A minibinder against the Defective in cullin neddylation protein from Mytilinidiales

The surface this minibinder covers on the Defective in cullin neddylation protein from Mytilinidiales is mostly helical, with aliphatic side chains lying among amides and charged groups, many of them acidic. The 66-residue binder meets it with two helices and nearby loop residues. All structures and changes in binding described here come from computation, not experiment.

Target sequence: MECPTASPIPVGRSRSLSLLNGVPNRFYDFSRMDQITFVQLADWCMEHKTPVSAAEDISIEECLFIFLDIAGQGTSFREAAQSWGHPEDIIKKIFLGVVEWLRALKEDDEVPTSSWTQSSQSTTNKNKWRVLKTWRNSRRAEGFARVGEEGGDGIEVNKDEVIEALTALNNFIHDHKE

Starting binder sequence: MSKKERIKEIYRELKESHKEYRELHKIVKPGGEYEVDPNSDDPKEQRLYELQEKIRDLVNEYLELR

Predicted structure:
């Protein structure tokens, strides 16, 4: 944005650029990774599938940020819908789509990451991924959790699938830190 | 240089720049403040600002190329 004054929102694009172009430590605190790791993740996702962005004109970067907002910060789907400027149903589809992407990332991991895998369920990882602290076991479906229900209904997710996705993401981040 | 080759170089430059940025930021901003003064008289803060700009430019180039 060239103008020094506040500009009208297309909120999701503007917010994505602000994060990407922002102070590196602010980016890290939001996304749990530095910009280099993030762009490498986005490249991987672009090569492997784009479940939502192609149909909705929402970039892969924005989809990943929306996921990180919910999974990392614990933001509800209603809050994310308002802050990213998309209908709540689209936010839910994006979240589920990124879960699928990250599960596929595990398929490409040829190196055992047993030390990280052991730590993925630690208190530190639950603090890192606030969705793991805020979800509740579903009363309707065994093995499922309600995610994002603050201020809305949330969605039913398979707990093992979300844990697999976050494990794969943590492995990716760890492998790209060096 | 091809697009893929340039993106690979961008990854390398981002990695090097982030490593230096994090190490230097701890020295210049021990309290964890985000903001870096572009007009600072401190050479370390001047370098921190240069790295911040370099990272921004590399990310924007990546977004144009991908």
């Amino acid at each position: 944005m060239e103008c020094p004054t506040a500009s009208p929102i297309p909120v999701g694009r503007s917010r994505s650029l602000s994060l990407l172009n922002g102070v590196p430590n602010r980016f890290y605190d939001f996304s749990r990774m530095d910009q280099i790791t993030f762009v490498q993740l986005a490249d991987w996702c672009m090569e492997h599938k784009t479940p939502v962005s192609a149909a909705e004109d929402i970039s892969i970067e924005e989809c990943l940020f929306i996921f990180l907002d919910i999974a990392g910060q614990g933001t509800s789907f209603r809050e994310a819908a308002q802050s990213w400027g998309h209908p709540e149903d689209i936010i839910k589809k994006i979240f589920l789509g990124v879960v699928e992407w990250l599960r596929a990332l595990k398929e490409d991991d040829e190196v055992p990451t047993s030390s990280w895998t052991q730590s993925s369920q630690s208190t530190t990882n639950k603090n890192k991924w606030r969705v793991l602290k805020t979800w509740r076991n579903s009363r309707r479906a065994e093995g499922f959790a309600r995610v994002g229900e603050e201020g809305g209904d949330g969605i039913e997710v398979n707990k093992d699938e979300v844990i697999e996705a976050l494990t794969a993401l943590n492995n990716f981040i760890h492998d790209h830190k060096e | 240089m091809s697009k893929k080759e340039r993106i690979k170089e961008i990854y390398r430059e981002l990695k090097e720049s982030h490593k230096e940025y994090r190490e230097l930021h701890k020295i210049v901003k021990p309290g964890g403040e985000y903001e870096v003064d572009p007009n600072s008289d401190d050479p370390k803060e001047q370098r921190l600002y240069e790295l911040q700009e370099k990272i921004r430019d590399l990310v924007n180039e990546y977004l144009e190329l991908r």

Each mutant is made from, and compared with, the best design so far, called the template. Mutations are always in the binder.

1. Lys15→Asn/His18→Thr. In the first helix, Lys15 rests against target Glu178, while His18 contacts target Asp34 and hydrogen-bonds to Gln35. Predicted affinity increases, and the mutant becomes the template. Asn15 only grazes target Ile36, Thr18 keeps the Asp34 contact, and binder Ile55 gains contact with target Pro24. A smaller residue may fit better at position 18, although this pair cannot apportion the credit.

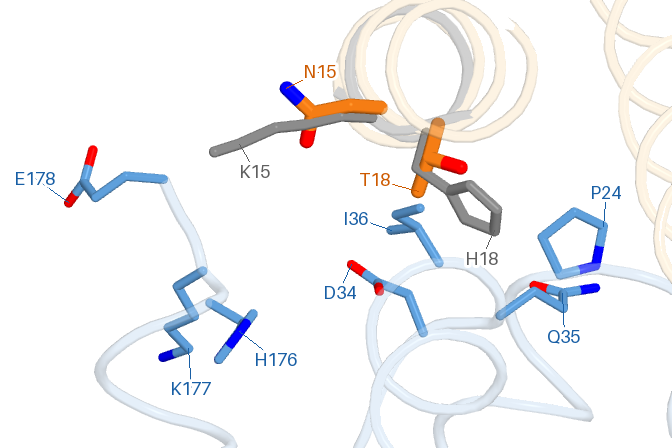
His18→Thr and Lys15→Asn, with old side chains gray, new ones orange, and target residues, including Asp34, Gln35, Ile36 and Glu178, blue. Here and below, any dashes link polar atoms that lie close in one sampled model; the discussion ignores those that don't recur across predictions.

2. Arg22→Ile/Asn60→Asp. Arg22 lies against target Tyr28, and Asn60 hydrogen-bonds to target Asn21. The result is a predicted loss. Asp60 keeps that bond, but Ile22 scarcely reaches the target, and binder His25 and Glu35 lose their polar links to target Asn25 and Arg26. Loosening at this edge may be responsible.

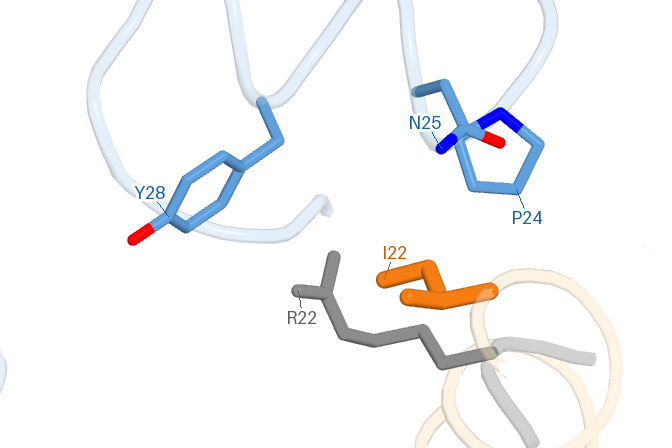
Arg22→Ile beside target Pro24, Asn25 and Tyr28.

3. Ile7→Phe/Asn15→Asp. Ile7 has no lasting target contact, and Asn15 brushes target Ile36. Predicted affinity is essentially unchanged, so the template stays. Neither new side chain engages the target any further, which probably explains the tolerance.

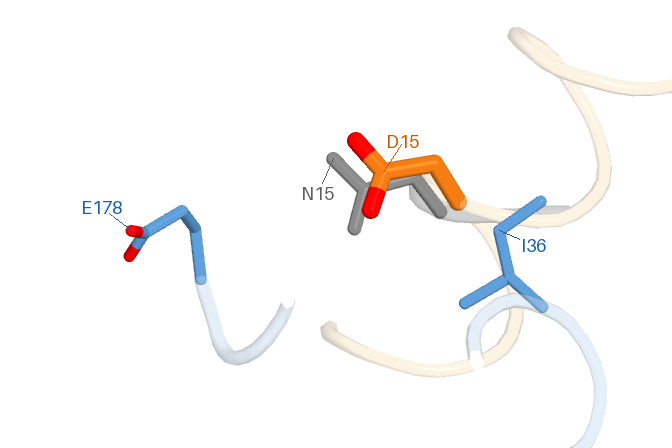
Asn15→Asp with target Ile36 and Glu178.

4. Arg22→Lys/Val59→Pro. Arg22 contacts target Tyr28, while Val59, in the second helix, sits against target Leu20 and Gln35. Predicted affinity decreases. Lys22 forms a salt bridge with target Asp34, and Pro59 meets target Val39, whose backbone loses its hydrogen bond to binder Tyr62. Proline lacks a backbone NH and may distort the helix.

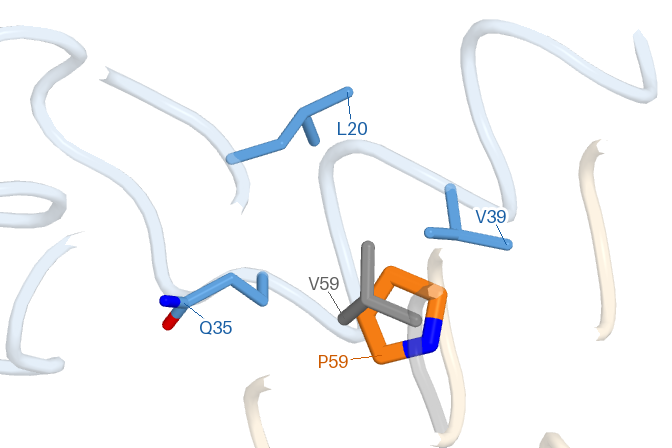
Val59→Pro near target Leu20, Gln35 and Val39.

5. Arg66→Asn. The binder's terminal arginine leans on target Met46 and forms a salt bridge with Glu61. Replacing it brings a predicted loss. Asn66 makes only glancing contact with target Asp43, apparently lacking the reach and charge that this acidic patch favors.

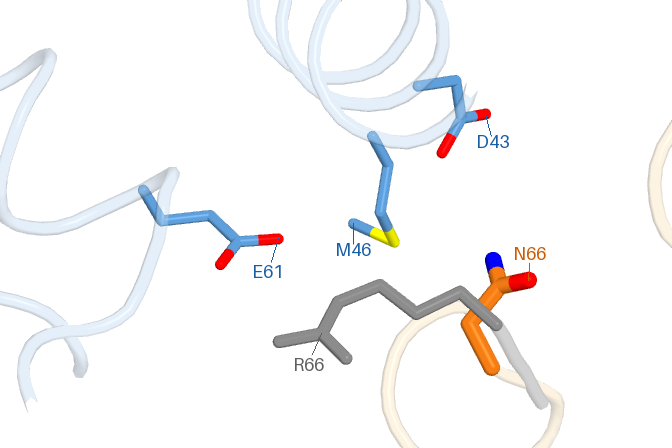
Arg66→Asn with target Asp43, Met46 and Glu61.

6. Asn15→Arg. The asparagine lightly touches target Ile36. This mutation gives a predicted gain and enters the template. Arg15 extends toward target Ile36, Gln40 and Glu178, though all these contacts are faint. Attraction to Glu178 is plausible, but charge alone is an incomplete explanation, since aspartate is tolerated here in mutant 3.

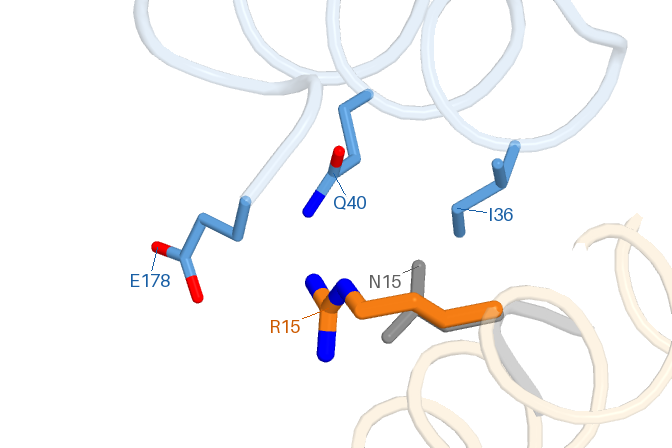
Asn15→Arg near target Ile36, Gln40 and Glu178.

7. Leu14→Phe/Arg56→Val. Leu14 rests on target Ile36, and Arg56 on target Asn21. Predicted affinity decreases. Val56 still meets Asn21, and Phe14 spreads onto target Asp34 and Gln35, but binder Tyr11 loses its hold on target Val39 and Asp43. The larger ring may displace its neighbors, though the loss of Arg56 could also account for the result.

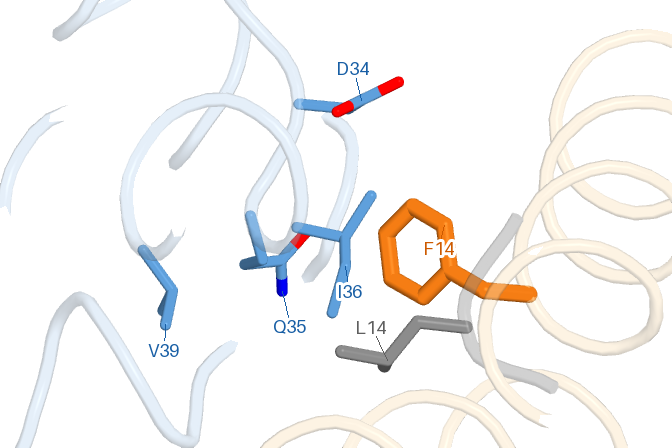
Leu14→Phe among target Asp34, Gln35, Ile36 and Val39.

8. Lys54→Arg. Lys54, in the second helix, makes no persistent contact with the target. The prediction is about level, and the template is retained. Arg54 preserves the charge and likewise stays clear of the interface.

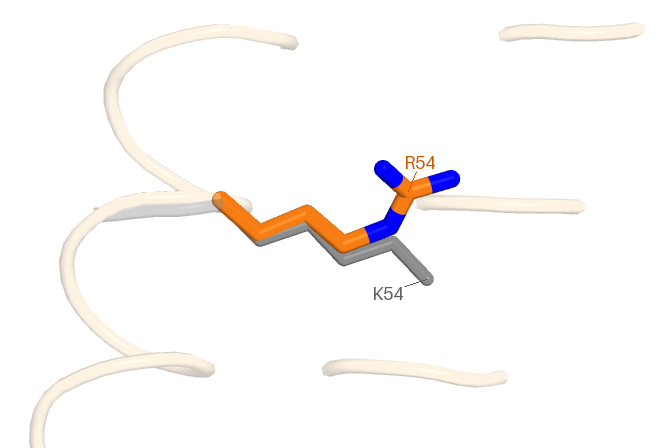
Lys54→Arg, with no target residue near enough to be shown.

9. Arg56→His/Asn60→Ser. Both original residues engage target Asn21, Asn60 through a hydrogen bond. A predicted loss follows. His56 maintains contact, but Ser60 hardly reaches Asn21, and a salt bridge between binder Arg22 and target Asp34 disappears. Serine may be too short for the hydrogen bond, although its effect is not isolated.

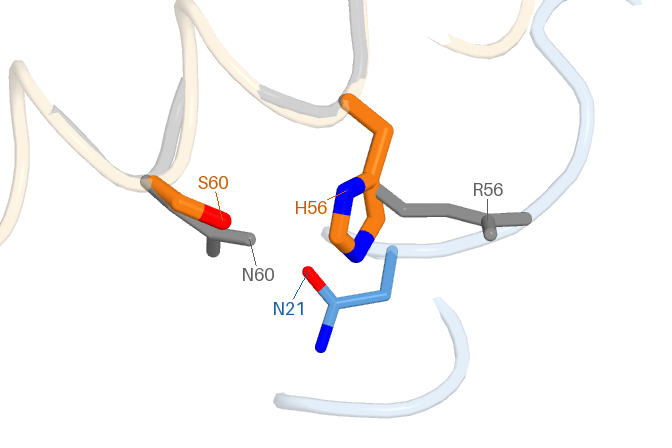
Arg56→His and Asn60→Ser beside target Asn21.

10. Arg56→Tyr/Leu63→Ile. Arg56 adjoins target Asn21, and Leu63 lies along target Glu61. Predicted affinity decreases sharply. Tyr56 remains on Asn21, whereas Ile63 leaves Glu61 and just skims target Leu20. Poorer packing by the β-branched isoleucine may contribute, but the contacts do not explain so large an effect.

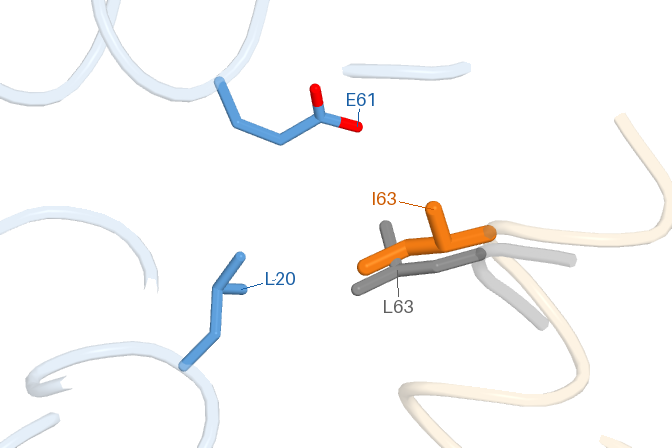
Leu63→Ile with target Leu20 and Glu61.

11. Tyr11→Phe/Leu14→Glu. Tyr11 covers target Ile36, Val39 and Gln40 and hydrogen-bonds to Asp43, while Leu14 also contacts Ile36. The pair produces a predicted loss. Phe11 gives up both the hydrogen bond and Val39, and Glu14 puts a negative charge close to target Asp34. The missing hydroxyl and the repulsion are both plausible causes.

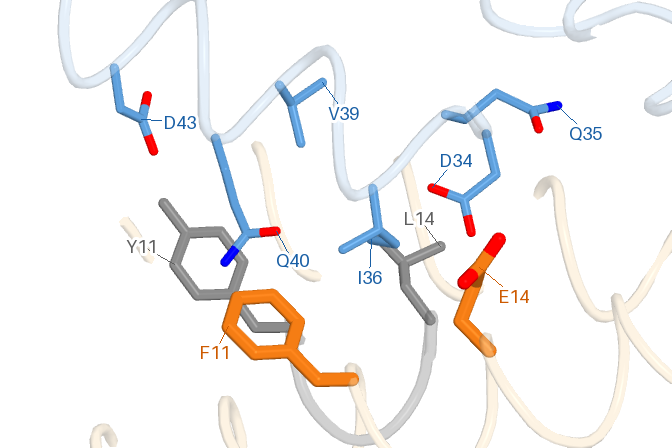
Tyr11→Phe and Leu14→Glu with target residues including Asp34, Ile36, Val39 and Asp43.

12. Thr18→His. This reversion to the starting residue replaces a threonine that touches target Asp34. The predicted loss is large. His18 recovers its hydrogen bond to target Gln35, while binder Arg22 loses contact with target Tyr28. Accommodating the ring may cost more than the bond returns, and the result suggests that Thr18 contributes to the gain in mutant 1.

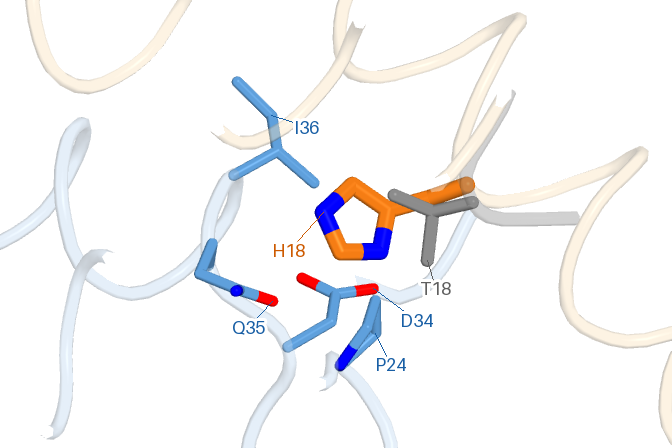
Thr18→His among target Pro24, Asp34, Gln35 and Ile36.

13. Tyr21→Phe/Tyr62→Leu. Tyr21 lies on target Pro24, while Tyr62 contacts target Val39 and Asp43 and hydrogen-bonds to the Val39 backbone. Predicted affinity decreases. Phe21 stays on Pro24, but Leu62 retains only nonpolar contact with Val39, and binder Thr18 and Arg22 disengage from target Asp34. The lost polar interactions may matter.

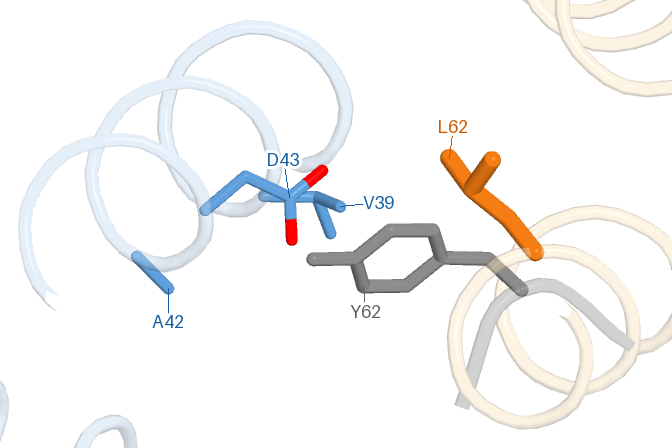
Tyr62→Leu near target Val39, Ala42 and Asp43.

14. Tyr11→Lys. The tyrosine spans target Ile36, Val39 and Gln40, with a hydrogen bond to Asp43. Predicted affinity holds roughly steady, and the template keeps Tyr11. Lys11 lies along Ile36 and Val39 and forms a salt bridge with Asp43, suggesting that an aliphatic stem with a charged tip can stand in for the ring and its hydroxyl.

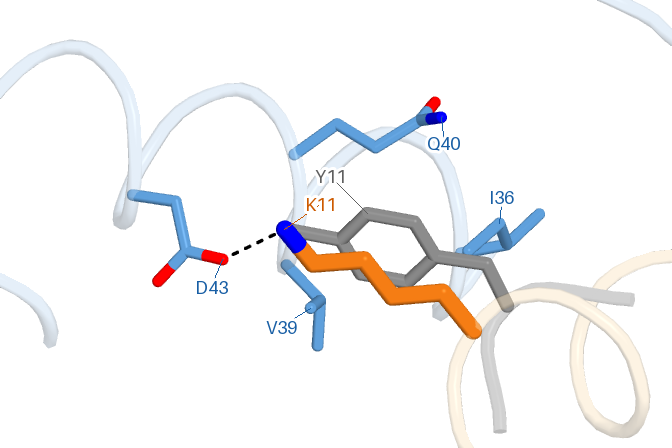
Tyr11→Lys with target Ile36, Val39, Gln40 and Asp43.

15. Arg56→Leu. The arginine sits against target Asn21. On its own, this mutation causes a large predicted loss. Leu56 also touches Asn21, so the contacts offer no explanation. Arginine's charge or long polar side chain may be what counts, and its removal may contribute to the losses in mutants 7, 9 and 10.

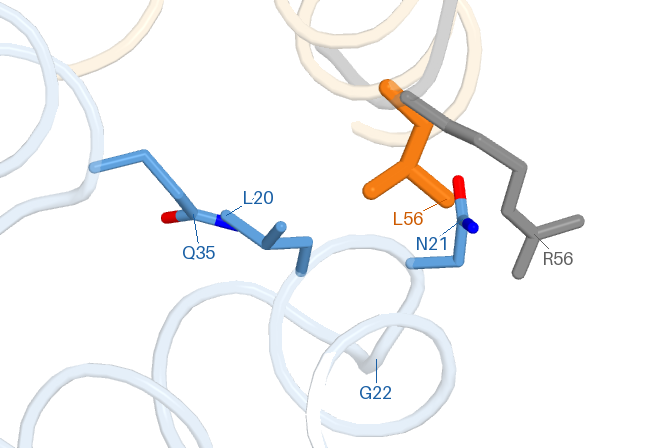
Arg56→Leu near target Leu20, Asn21, Gly22 and Gln35.

16. Glu50→Arg/Tyr62→Asn. Glu50 has no stable partner on the target, whereas Tyr62 touches target Val39 and Asp43 and bonds to the Val39 backbone. Predicted affinity increases, and both mutations join the template. Asn62 stays against Val39 and hydrogen-bonds to Asp43, binder Val59 reaches Val39, and binder Arg66 gains a salt bridge with Asp43. The small amide may let its neighbors settle closer. Arg50 remains out of contact but could help by making the binder more positive, so neither mutation can be credited alone.

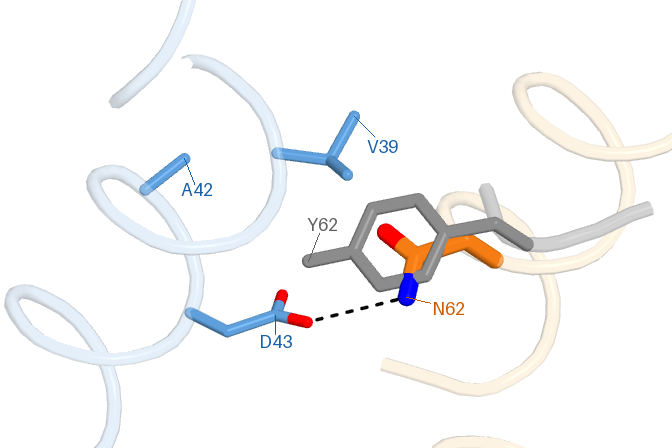
Tyr62→Asn beside target Val39, Ala42 and Asp43.

17. Tyr34→His/Arg56→Phe. Tyr34, in a binder loop, contacts target Asn25, Arg26 and Asp29, hydrogen-bonding to the last, and Arg56 meets target Asn21. There is a steep decrease in predicted affinity. Both replacements preserve these contacts, although binder Arg15, Thr18 and Val59 lose interactions elsewhere. Given mutant 15, removal of Arg56 is the likelier cause.

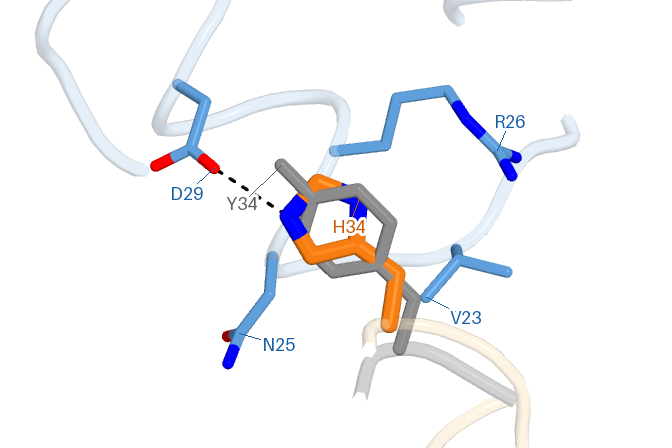
Tyr34→His with target Val23, Asn25, Arg26 and Asp29.

18. Tyr21→Ser/Glu35→Gln. Tyr21 covers target Pro24, and Glu35 forms a salt bridge with target Arg26. The mutant shows a predicted loss. Ser21 hardly reaches Pro24, Gln35 has no lasting contact, and binder His25 loses its hydrogen bond to target Asn25. Removing both the ring and the charge pair probably loosens this edge.

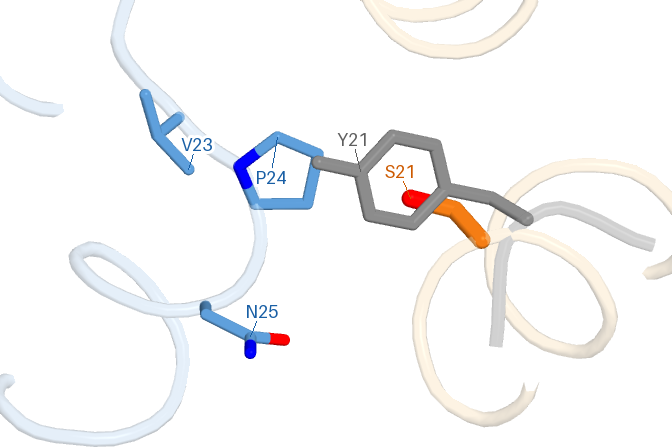
Tyr21→Ser near target Val23, Pro24 and Asn25.

The best design is mutant 16, which differs from the start by Lys15→Arg/His18→Thr/Glu50→Arg/Tyr62→Asn. Its predicted gain over the starting binder is large, and its interface is modelled with confidence.

Final binder sequence: MSKKERIKEIYRELRESTKEYRELHKIVKPGGEYEVDPNSDDPKEQRLYRLQEKIRDLVNENLELR

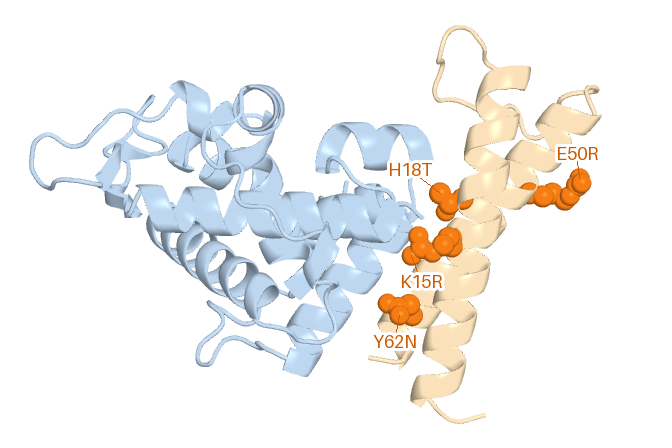
The final complex, with the target pale blue, the binder pale orange, and side chains that differ from the start as orange spheres.

The predictions favor a binder that covers the target's aliphatic residues while offering long basic side chains to the surrounding acids and amides. Single mutations give the firmest support to Arg56 against target Asn21, Arg66 by target Glu61 and Asp43, a compact Thr18 beside target Asp34, and Arg15. In the final model, Arg15 forms a salt bridge with target Glu178 and hydrogen-bonds to target Gln40 and the His176 backbone. Position 11 accepts tyrosine or lysine, each able to cover target Ile36 and Val39 while reaching Asp43.

Paired mutations suggest, less firmly, keeping aliphatic Leu14, Val59 and Leu63, an aromatic residue at 21 over target Pro24, Arg22 near target Asp34, and Glu35 opposite target Arg26. They also point to asparagines at 60 and 62, bonded to target Asn21 and Asp43 respectively. The predictions most clearly disfavor replacing Arg56 or restoring His18, and they also caution against a short neutral residue at 66, proline at 59, and an acidic or bulky aromatic residue at 14.